# Designing a nanobody against a nuclear transport factor 2 family protein

A glutamate projects from a helix on the target, and the nanobody's CDR2 loop gathers around it with hydrogen bonds from both backbone and side chains. The target is a nuclear transport factor 2 family protein from Gammaproteobacteria. All structures and outcomes here are computed predictions, untested by experiment.

Target sequence: MKKFSVLAAATVLLFAVTAYAQQPTWDKTQMEVWSLVEQSWVDDVAENGKWPAAYVHDNYSAWGDDTAAPRGKDSAISWSRFADENGNTLKYELAPEAIAVANDTAVVHYNVSMVTENHEGKRSSSVGRITEVLIRDGRGWKWLGGVSYEPKLNK

Starting nanobody: QVQLVESGGGLVQAGGSLRLSCAASGITDGLGLMGWYRQAPGKERELVAGISRFGTATYYADSVKGRFTISRDNAKNTVYLQMNSLKPEDTAVYYCAADNVFDLDDTYWGQGTQVTVSS

A model of the two together, with the target as the first chain:
């Protein structure tokens, strides 16, 4: 499964550049979590097989607005393989908003803008609002879940 | 393996500026958070500044906010620390560090570069 998938194949008129919030002042733990989020996008866009399998906890549960029900780890791995065969991400930008850390749990909020190309060569632009939950698992962080959707900024 | 090599240290008068560089080489895949630590004689090593993989987030210790700026050039695998308005209290050995995003106990360190700020 791609880090973010858009349901609509409709042309999205993106006049808004993703507005970056004032860059947050974070502590080391928040910086570690954010660096892992950034690396997950590198791997997903590279289609190198690492996202989601190497990143998610066994109890992973995530729910994008592109599915009727949440996806667990095995489902997410299967959909990632399918998505890699049916399109590519040409570019993306991440805008971090907030990271809340309590004990072994982190909740990450960020925006993304991206340009994708499907198997027929058709390009689409999209924006996403993403919340992800990570948990310490041994010496690193793993995704426990999250939600993603395309915000309706001009409604 | 990852090798980190610092440069740009030296002797400078109070109020002056220096720019430190840290070049990473070797297997740099998975290096996300990079930063600078410093250690003055008789003191513990402290985190001075950090920068995320894409440079979208930074950290600064309170003692250097507004005077130091961290930046990153991923094409050159190099992190910079611009140090302005230097004070004698900034005198220390400055170490470049890089964290493995998958193993937070696996930190790579440079050899350090001396910064001396005279009154």
């Amino acid at each position: 499964m791609k880090k973010f998938s858009v349901l609509a194949a409709a042309t999205v008129l993106l006049f808004a550049v993703t507005a970056y919030a004032q860059q947050p002042t974070w502590d080391k733990t928040q910086m570690e979590v954010w660096s892992l989020v950034e690396q997950s996008w590198v791997d997903d866009v590279a289609e190198n097989g690492k996202w989601p399998a190497a990143y998610v906890h066994d109890n992973y549960s995530a729910w994008g607005d592109d599915t009727a029900a949440p996806r667990g780890k095995d489902s997410a791995i299967s959909w990632s393989r399918f998505a890699d065969e049916n399109g590519n991400t040409l570019k993306y930008e991440l805008a971090p908003e907030a990271i809340a850390v309590a004990n072994d749990t982190a909740v990450v909020h960020y925006n993304v803008s991206m340009v994708t190309e499907n198997h027929e060569g058709k390009r689409s632009s999209s924006v996403g609002r993403i919340t992800e939950v990570l948990i310490r698992d041994g010496r690193g962080w793993k995704w426990l879940g999250g939600v993603s959707y395309e915000p309706k900024l001009n409604k | 393996q990852v090798q980190l090599v610092e440069s740009g240290g030296g002797l400078v008068q109070a109020g002056g500026s220096l720019r430190l560089s840290c070049a990473a080489s070797g297997i740099t895949d998975g290096l996300g958070l990079m930063g600078w630590y410093r250690q003055a004689p008789g003191k513990e090593r402290e985190l001075v500044a950090g920068i995320s993989r894409f440079g979208t987030a930074t950290y600064y210790a309170d003692s250097v906010k507004g005077r130091f700026t961290i930046s990153r050039d991923n094409a050159k695998n190099t992190v910079y620390l611009q140090m302005n308005s230097l004070k004698p209290e900034d005198t220390a050995v400055y170490y470049c560090a890089a964290d493995n995003v998958f193993d937070l106990d696996d930190t790579y360190w440079g050899q350090g570069t001396q910064v001396t700020v005279s009154s």

Numbering runs sequentially along each chain, with no antibody scheme. The glutamate is the target's E38, on a helix that also presents K28, M31, E32, S35 and V42. The binder's CDR1 lies against this helix, while CDR3 extends to the target's loop residue R139. Every mutation is in the binder, and each mutant is compared with the parent sequence, the best design so far.

## F54W

F54W sharply lowers predicted affinity. In CDR2, F54 hydrogen bonds to the target's E38 through its backbone and rests against E38, V42, Y92 and L94. With tryptophan, no reliable binding pose emerges, so there are no new contacts to compare. The larger ring may not fit this largely hydrophobic patch. F54 stays.

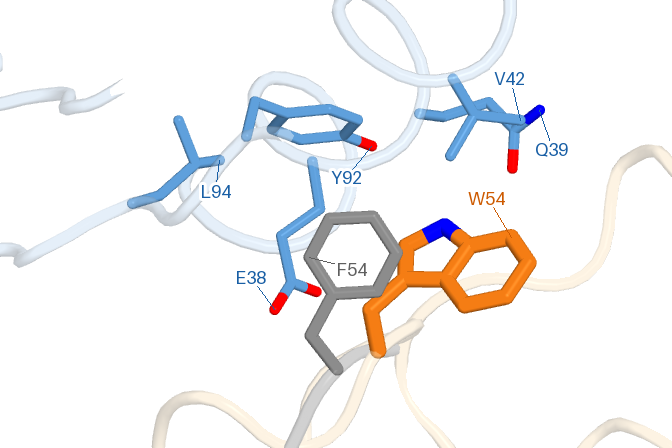
F54W near the target's E38, V42, Y92 and L94, with the old side chain in gray, the new one in orange and target residues in blue. Throughout, dashed lines are the polar contacts of just the one model drawn; a bond that most other predictions lack is treated as absent in the text.

## D99E

Under D99E, interaction with the target is predicted to be favored. In CDR3, D99 sits near the target's E32, a like charge, with no compensating partner. Glutamate is still near E32, but now lies against it and forms a salt bridge with the target's K28. The extra methylene probably supplies the reach. This mutant becomes the parent sequence.

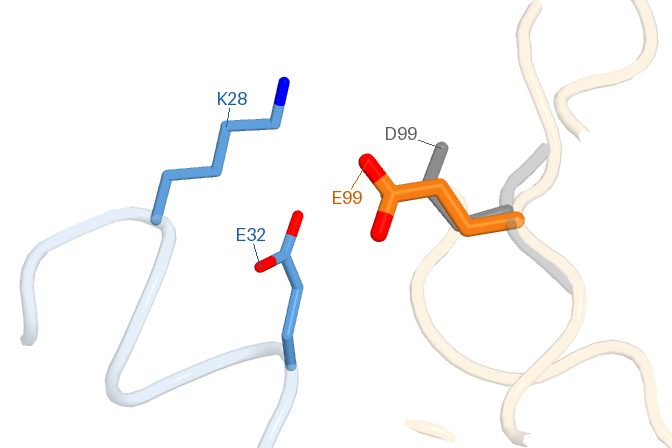
D99E beside the target's K28 and E32.

## R53S

With R53S, predicted binding goes down. R53 in CDR2 lies along the target's S35 and E38, hydrogen bonds to both through its backbone, and also bonds to Q39. Serine retains only the E38 contacts. A long side chain with hydrogen bond donors seems better able to follow this polar stretch of helix, and R53 is kept.

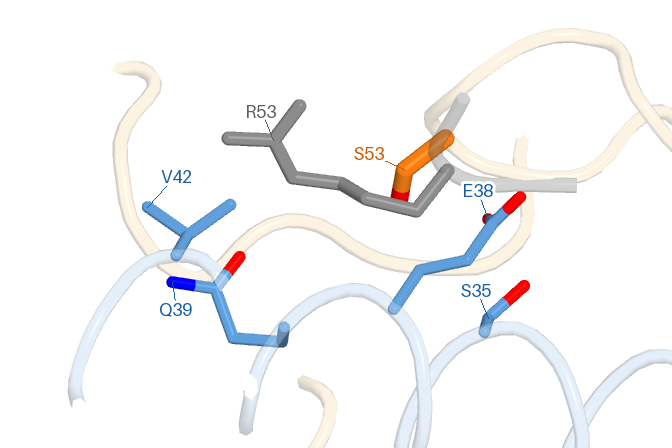
R53S with the target's S35, E38, Q39 and V42.

## D105R

With D105R applied, binding is expected to be greatly reduced. D105 in CDR3 forms a salt bridge with the target's R139. Arginine still touches R139, but sets one positive charge against another. Trading attraction for repulsion is the likely cause, and the parent sequence keeps its aspartate.

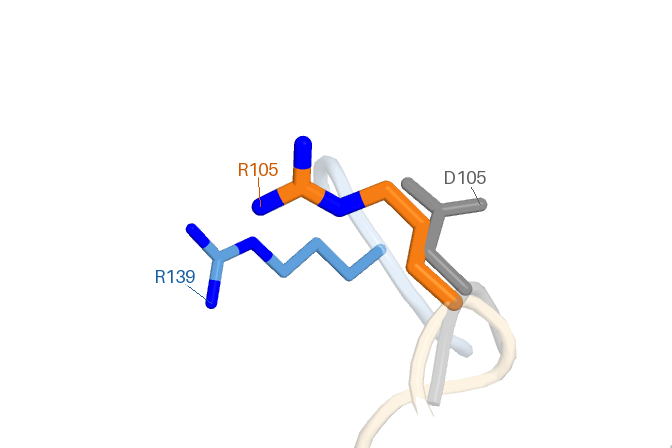
D105R next to the target's R139.

## A57V

A57V leaves predicted affinity about unchanged. A57 in CDR2 touches the target's W26 and M31, and valine extends this hydrophobic contact to W34. However, the binder's G55 and T58 lose backbone hydrogen bonds to the target's Q23 and P24, and its T56 loses contact with P96. Gains and losses may cancel, and the mutation is not carried forward.

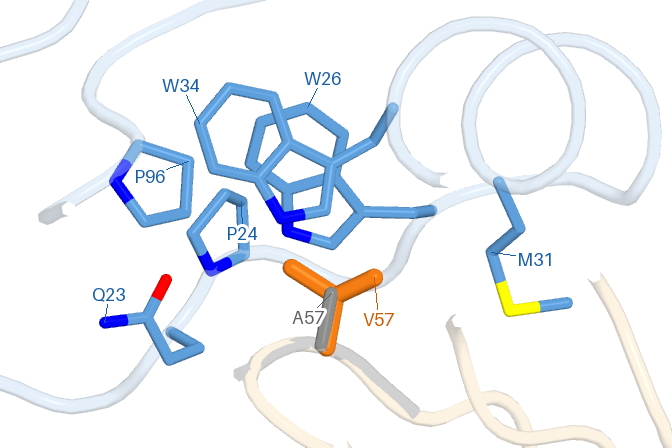
A57V among the target's W26, M31, W34 and P96.

## E99Y

The model disfavors interaction with the target under E99Y. Glutamate's salt bridge to the target's K28 disappears, and tyrosine finds no lasting partner. The binder's framework residue Y37 also loses its hydrogen bond to K28. A neutral ring appears poorly suited to this charged spot, so E99 remains.

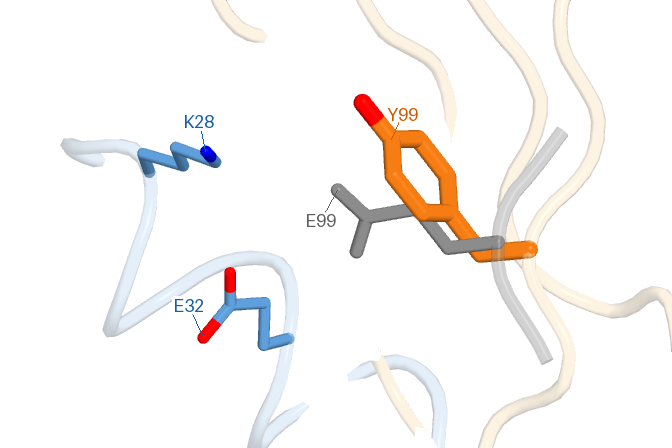
E99Y with the target's K28 and E32.

## L33F and A57L

With L33F and A57L together, predicted binding goes up. In CDR1, L33 touches the target's M31 and makes a backbone hydrogen bond to S35. Phenylalanine keeps both and spreads onto K28 and E32, whose aliphatic stems can support a ring. Leucine at 57 adds the target's W34 and P96 to alanine's contacts with W26 and M31, although the backbone bonds to Q23 and P24 are lost, as with valine.

Broader hydrophobic coverage plausibly explains the gain, but neither mutation is tested alone, so the credit belongs to the pair. Both enter the parent sequence.

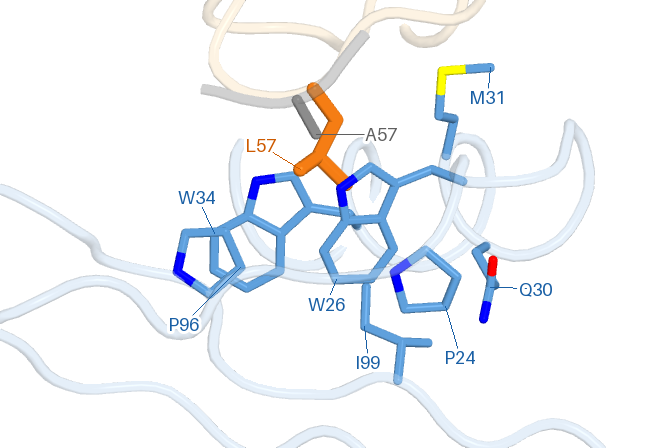
A57L with the target's W26, M31, W34 and P96.

## E99K

With E99K applied, modelled binding is roughly maintained. The charge reversal swaps partners: lysine forms a salt bridge with the target's E32 and has K28 as its like-charged neighbor. The binder's D105 and D106 also gain salt bridges to the target's R136 and R139, respectively.

Taken with the aspartate and tyrosine results, this suggests that position 99 needs a charged side chain long enough to reach a partner, and that either sign can serve. The parent sequence retains E99.

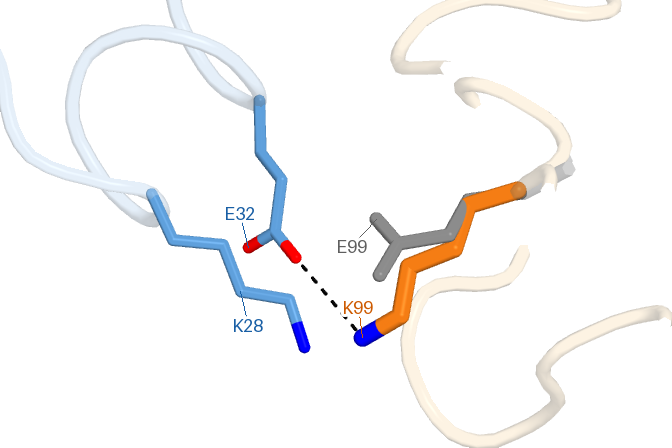
E99K near the target's K28 and E32.

## F54L

F54L raises predicted affinity. Leucine preserves the backbone hydrogen bond to the target's E38 and the contacts with E38, V42 and Y92, giving up only L94. Next door, the binder's R53 settles against the target's Q39. The contacts alone do not clearly explain the gain, though a smaller, flexible side chain may seat the loop more comfortably. L54 joins the parent sequence.

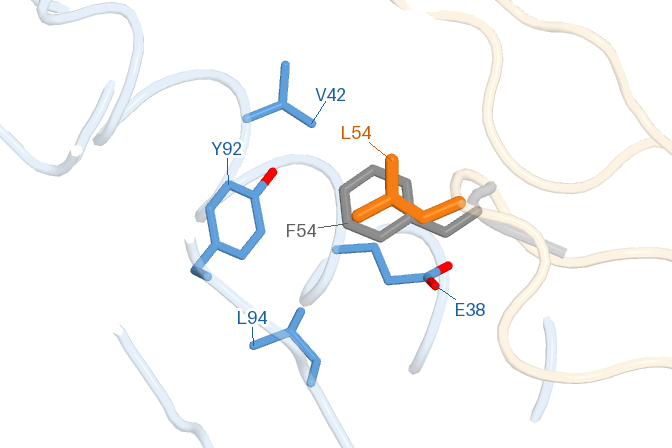
F54L against the target's E38, V42, Y92 and L94.

## N100D

Under N100D, interaction with the target is predicted to be essentially unaffected. Neither asparagine nor aspartate makes a persistent target contact at this CDR3 position, so the new charge presumably has nothing to act on. N100 stays.

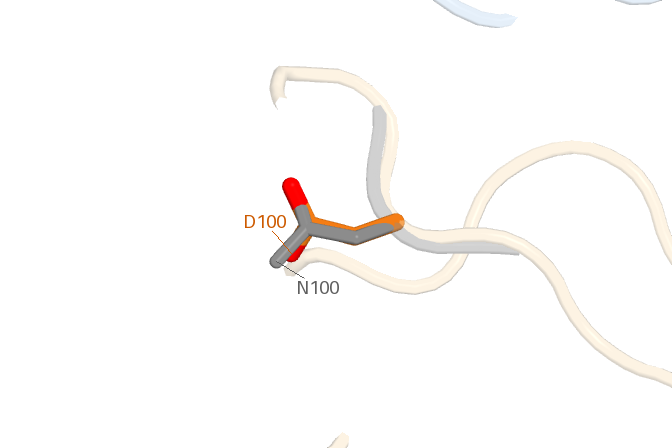
N100D, with no target residue close enough to be drawn.

## L54V

With L54V, computed binding goes down. Valine holds on to the target's E38 but loses leucine's contacts with V42 and Y92. The binder's D29 also loses a backbone hydrogen bond to the target's Q39. Valine is probably too short to span the hydrophobic patch, and leucine is retained.

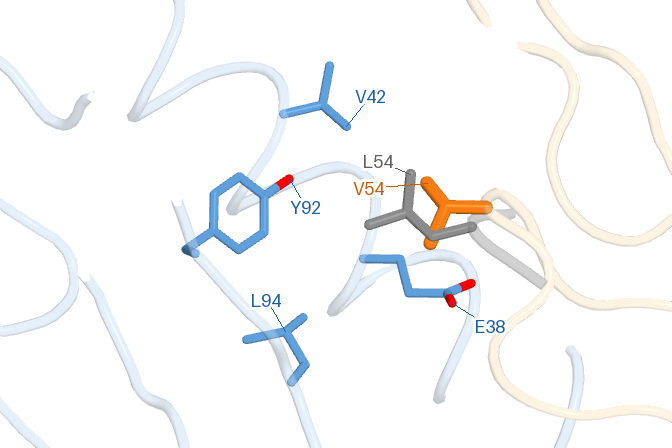
L54V with the target's E38, V42, Y92 and L94.

## I51F and L54Y

With I51F and L54Y applied, binding is expected to be strongly reduced. CDR2 position 51 only grazes the target's M31, whether as isoleucine or phenylalanine. Tyrosine at 54 keeps the target's E38 and V42, loses Y92, and gains a hydrogen bond to Q39. Meanwhile, the binder's R53 loses its own hold on Q39 and no longer lies against E38.

Tyrosine may displace its neighbor, but the added bulk at 51 could also disturb the loop. The two effects cannot be separated, and neither mutation is kept.

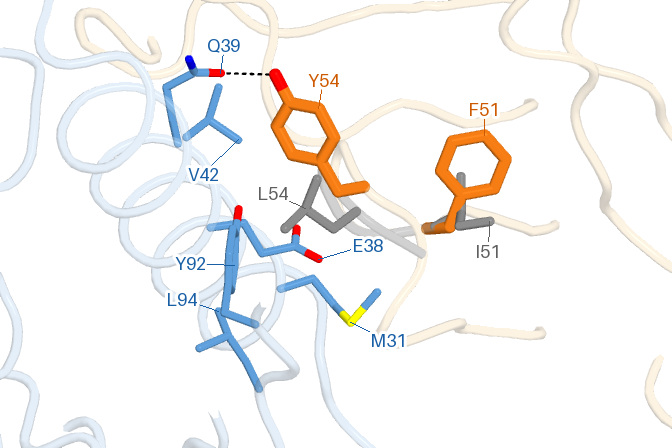
I51F and L54Y with the target's M31, E38, Q39, V42 and Y92.

## L54W

L54W lowers predicted affinity by a wide margin. Here tryptophan does yield a pose, touching the target's E38 and V42 and hydrogen bonding to Q39, but missing Y92. The binder's D29, in CDR1, loses both its backbone bond to Q39 and its salt bridge to the target's K50.

Tryptophan has now fared badly in two backgrounds, which supports a size limit at position 54. A new hydrogen bond need not repay the disruption around it. L54 stays.

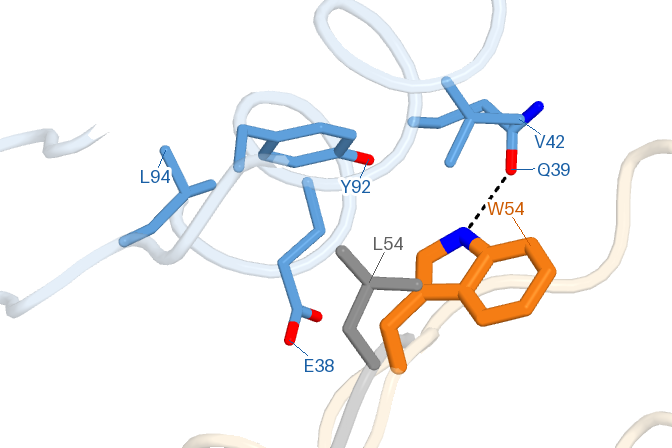
L54W with the target's E38, Q39, V42, Y92 and L94.

## S52R and D103S

Under S52R and D103S, interaction with the target is heavily disfavored in the prediction. In the parent sequence, S52 in CDR2 hydrogen bonds to the target's E38, and D103 in CDR3 forms a salt bridge with R139. The mutant cannot be placed on the target with confidence. Arginine might crowd the space beside E38, and serine cannot supply a salt bridge, but their shares of the loss are unknown. Both are discarded.

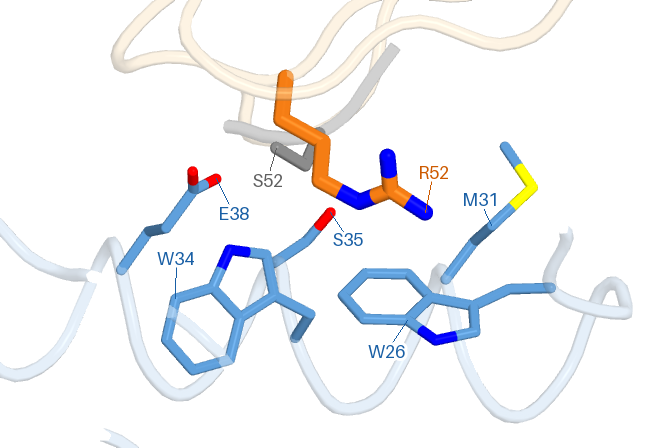
S52R with the target's W26, M31, W34, S35 and E38.

## L54H and D103T

With L54H and D103T, predicted binding falls steeply. Histidine keeps the contacts with the target's E38 but loses V42 and Y92. Threonine still touches the target's R139, without aspartate's salt bridge. Either loss, hydrophobic or electrostatic, could contribute, and the parent sequence is unchanged.

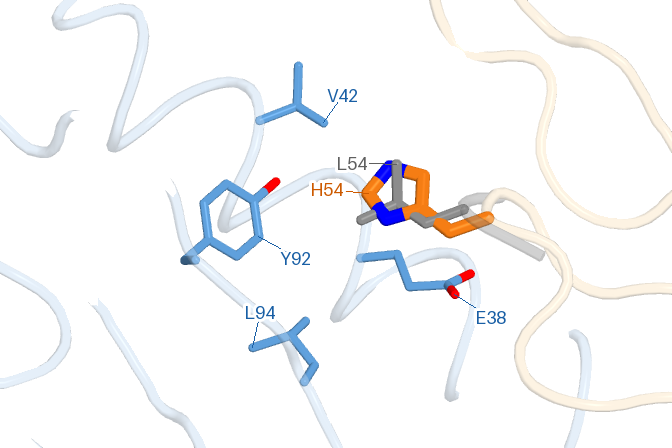
L54H with the target's E38, V42, Y92 and L94.

## The resulting design

The best design carries L33F, F54L, A57L and D99E. It is predicted to bind far better than the starting nanobody, with a confidently modelled interface.

Final sequence: QVQLVESGGGLVQAGGSLRLSCAASGITDGLGFMGWYRQAPGKERELVAGISRLGTLTYYADSVKGRFTISRDNAKNTVYLQMNSLKPEDTAVYYCAAENVFDLDDTYWGQGTQVTVSS

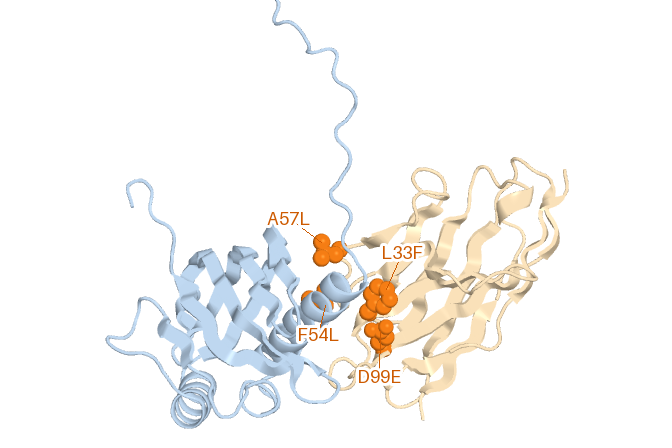
The whole final complex, with the target in pale blue, the binder in pale orange and side chains that differ from the start as orange spheres.

## What this target wants

Around the target's E38, the predictions favor a CDR2 that supplies hydrogen bonds from S52, T56 and the backbone of positions 53 and 54, with a long R53 reaching Q39. Binder position 54 does best with a medium hydrophobic side chain that covers the target's V42 and Y92: leucine beats phenylalanine, valine seems too short, and tryptophan too large. Around the target's M31, the binder's F33 and L57 are favored as a pair.

In CDR3, the predictions favor a long charged side chain at 99, glutamate or lysine, facing the target's K28 and E32. The target's R139 calls for negative charge, most clearly at binder position 105 and probably at 103, which is only changed alongside other mutations. The choices to avoid are tryptophan or valine at 54, serine at 53, tyrosine at 99 and, opposite the target's R139, a positive charge at 105.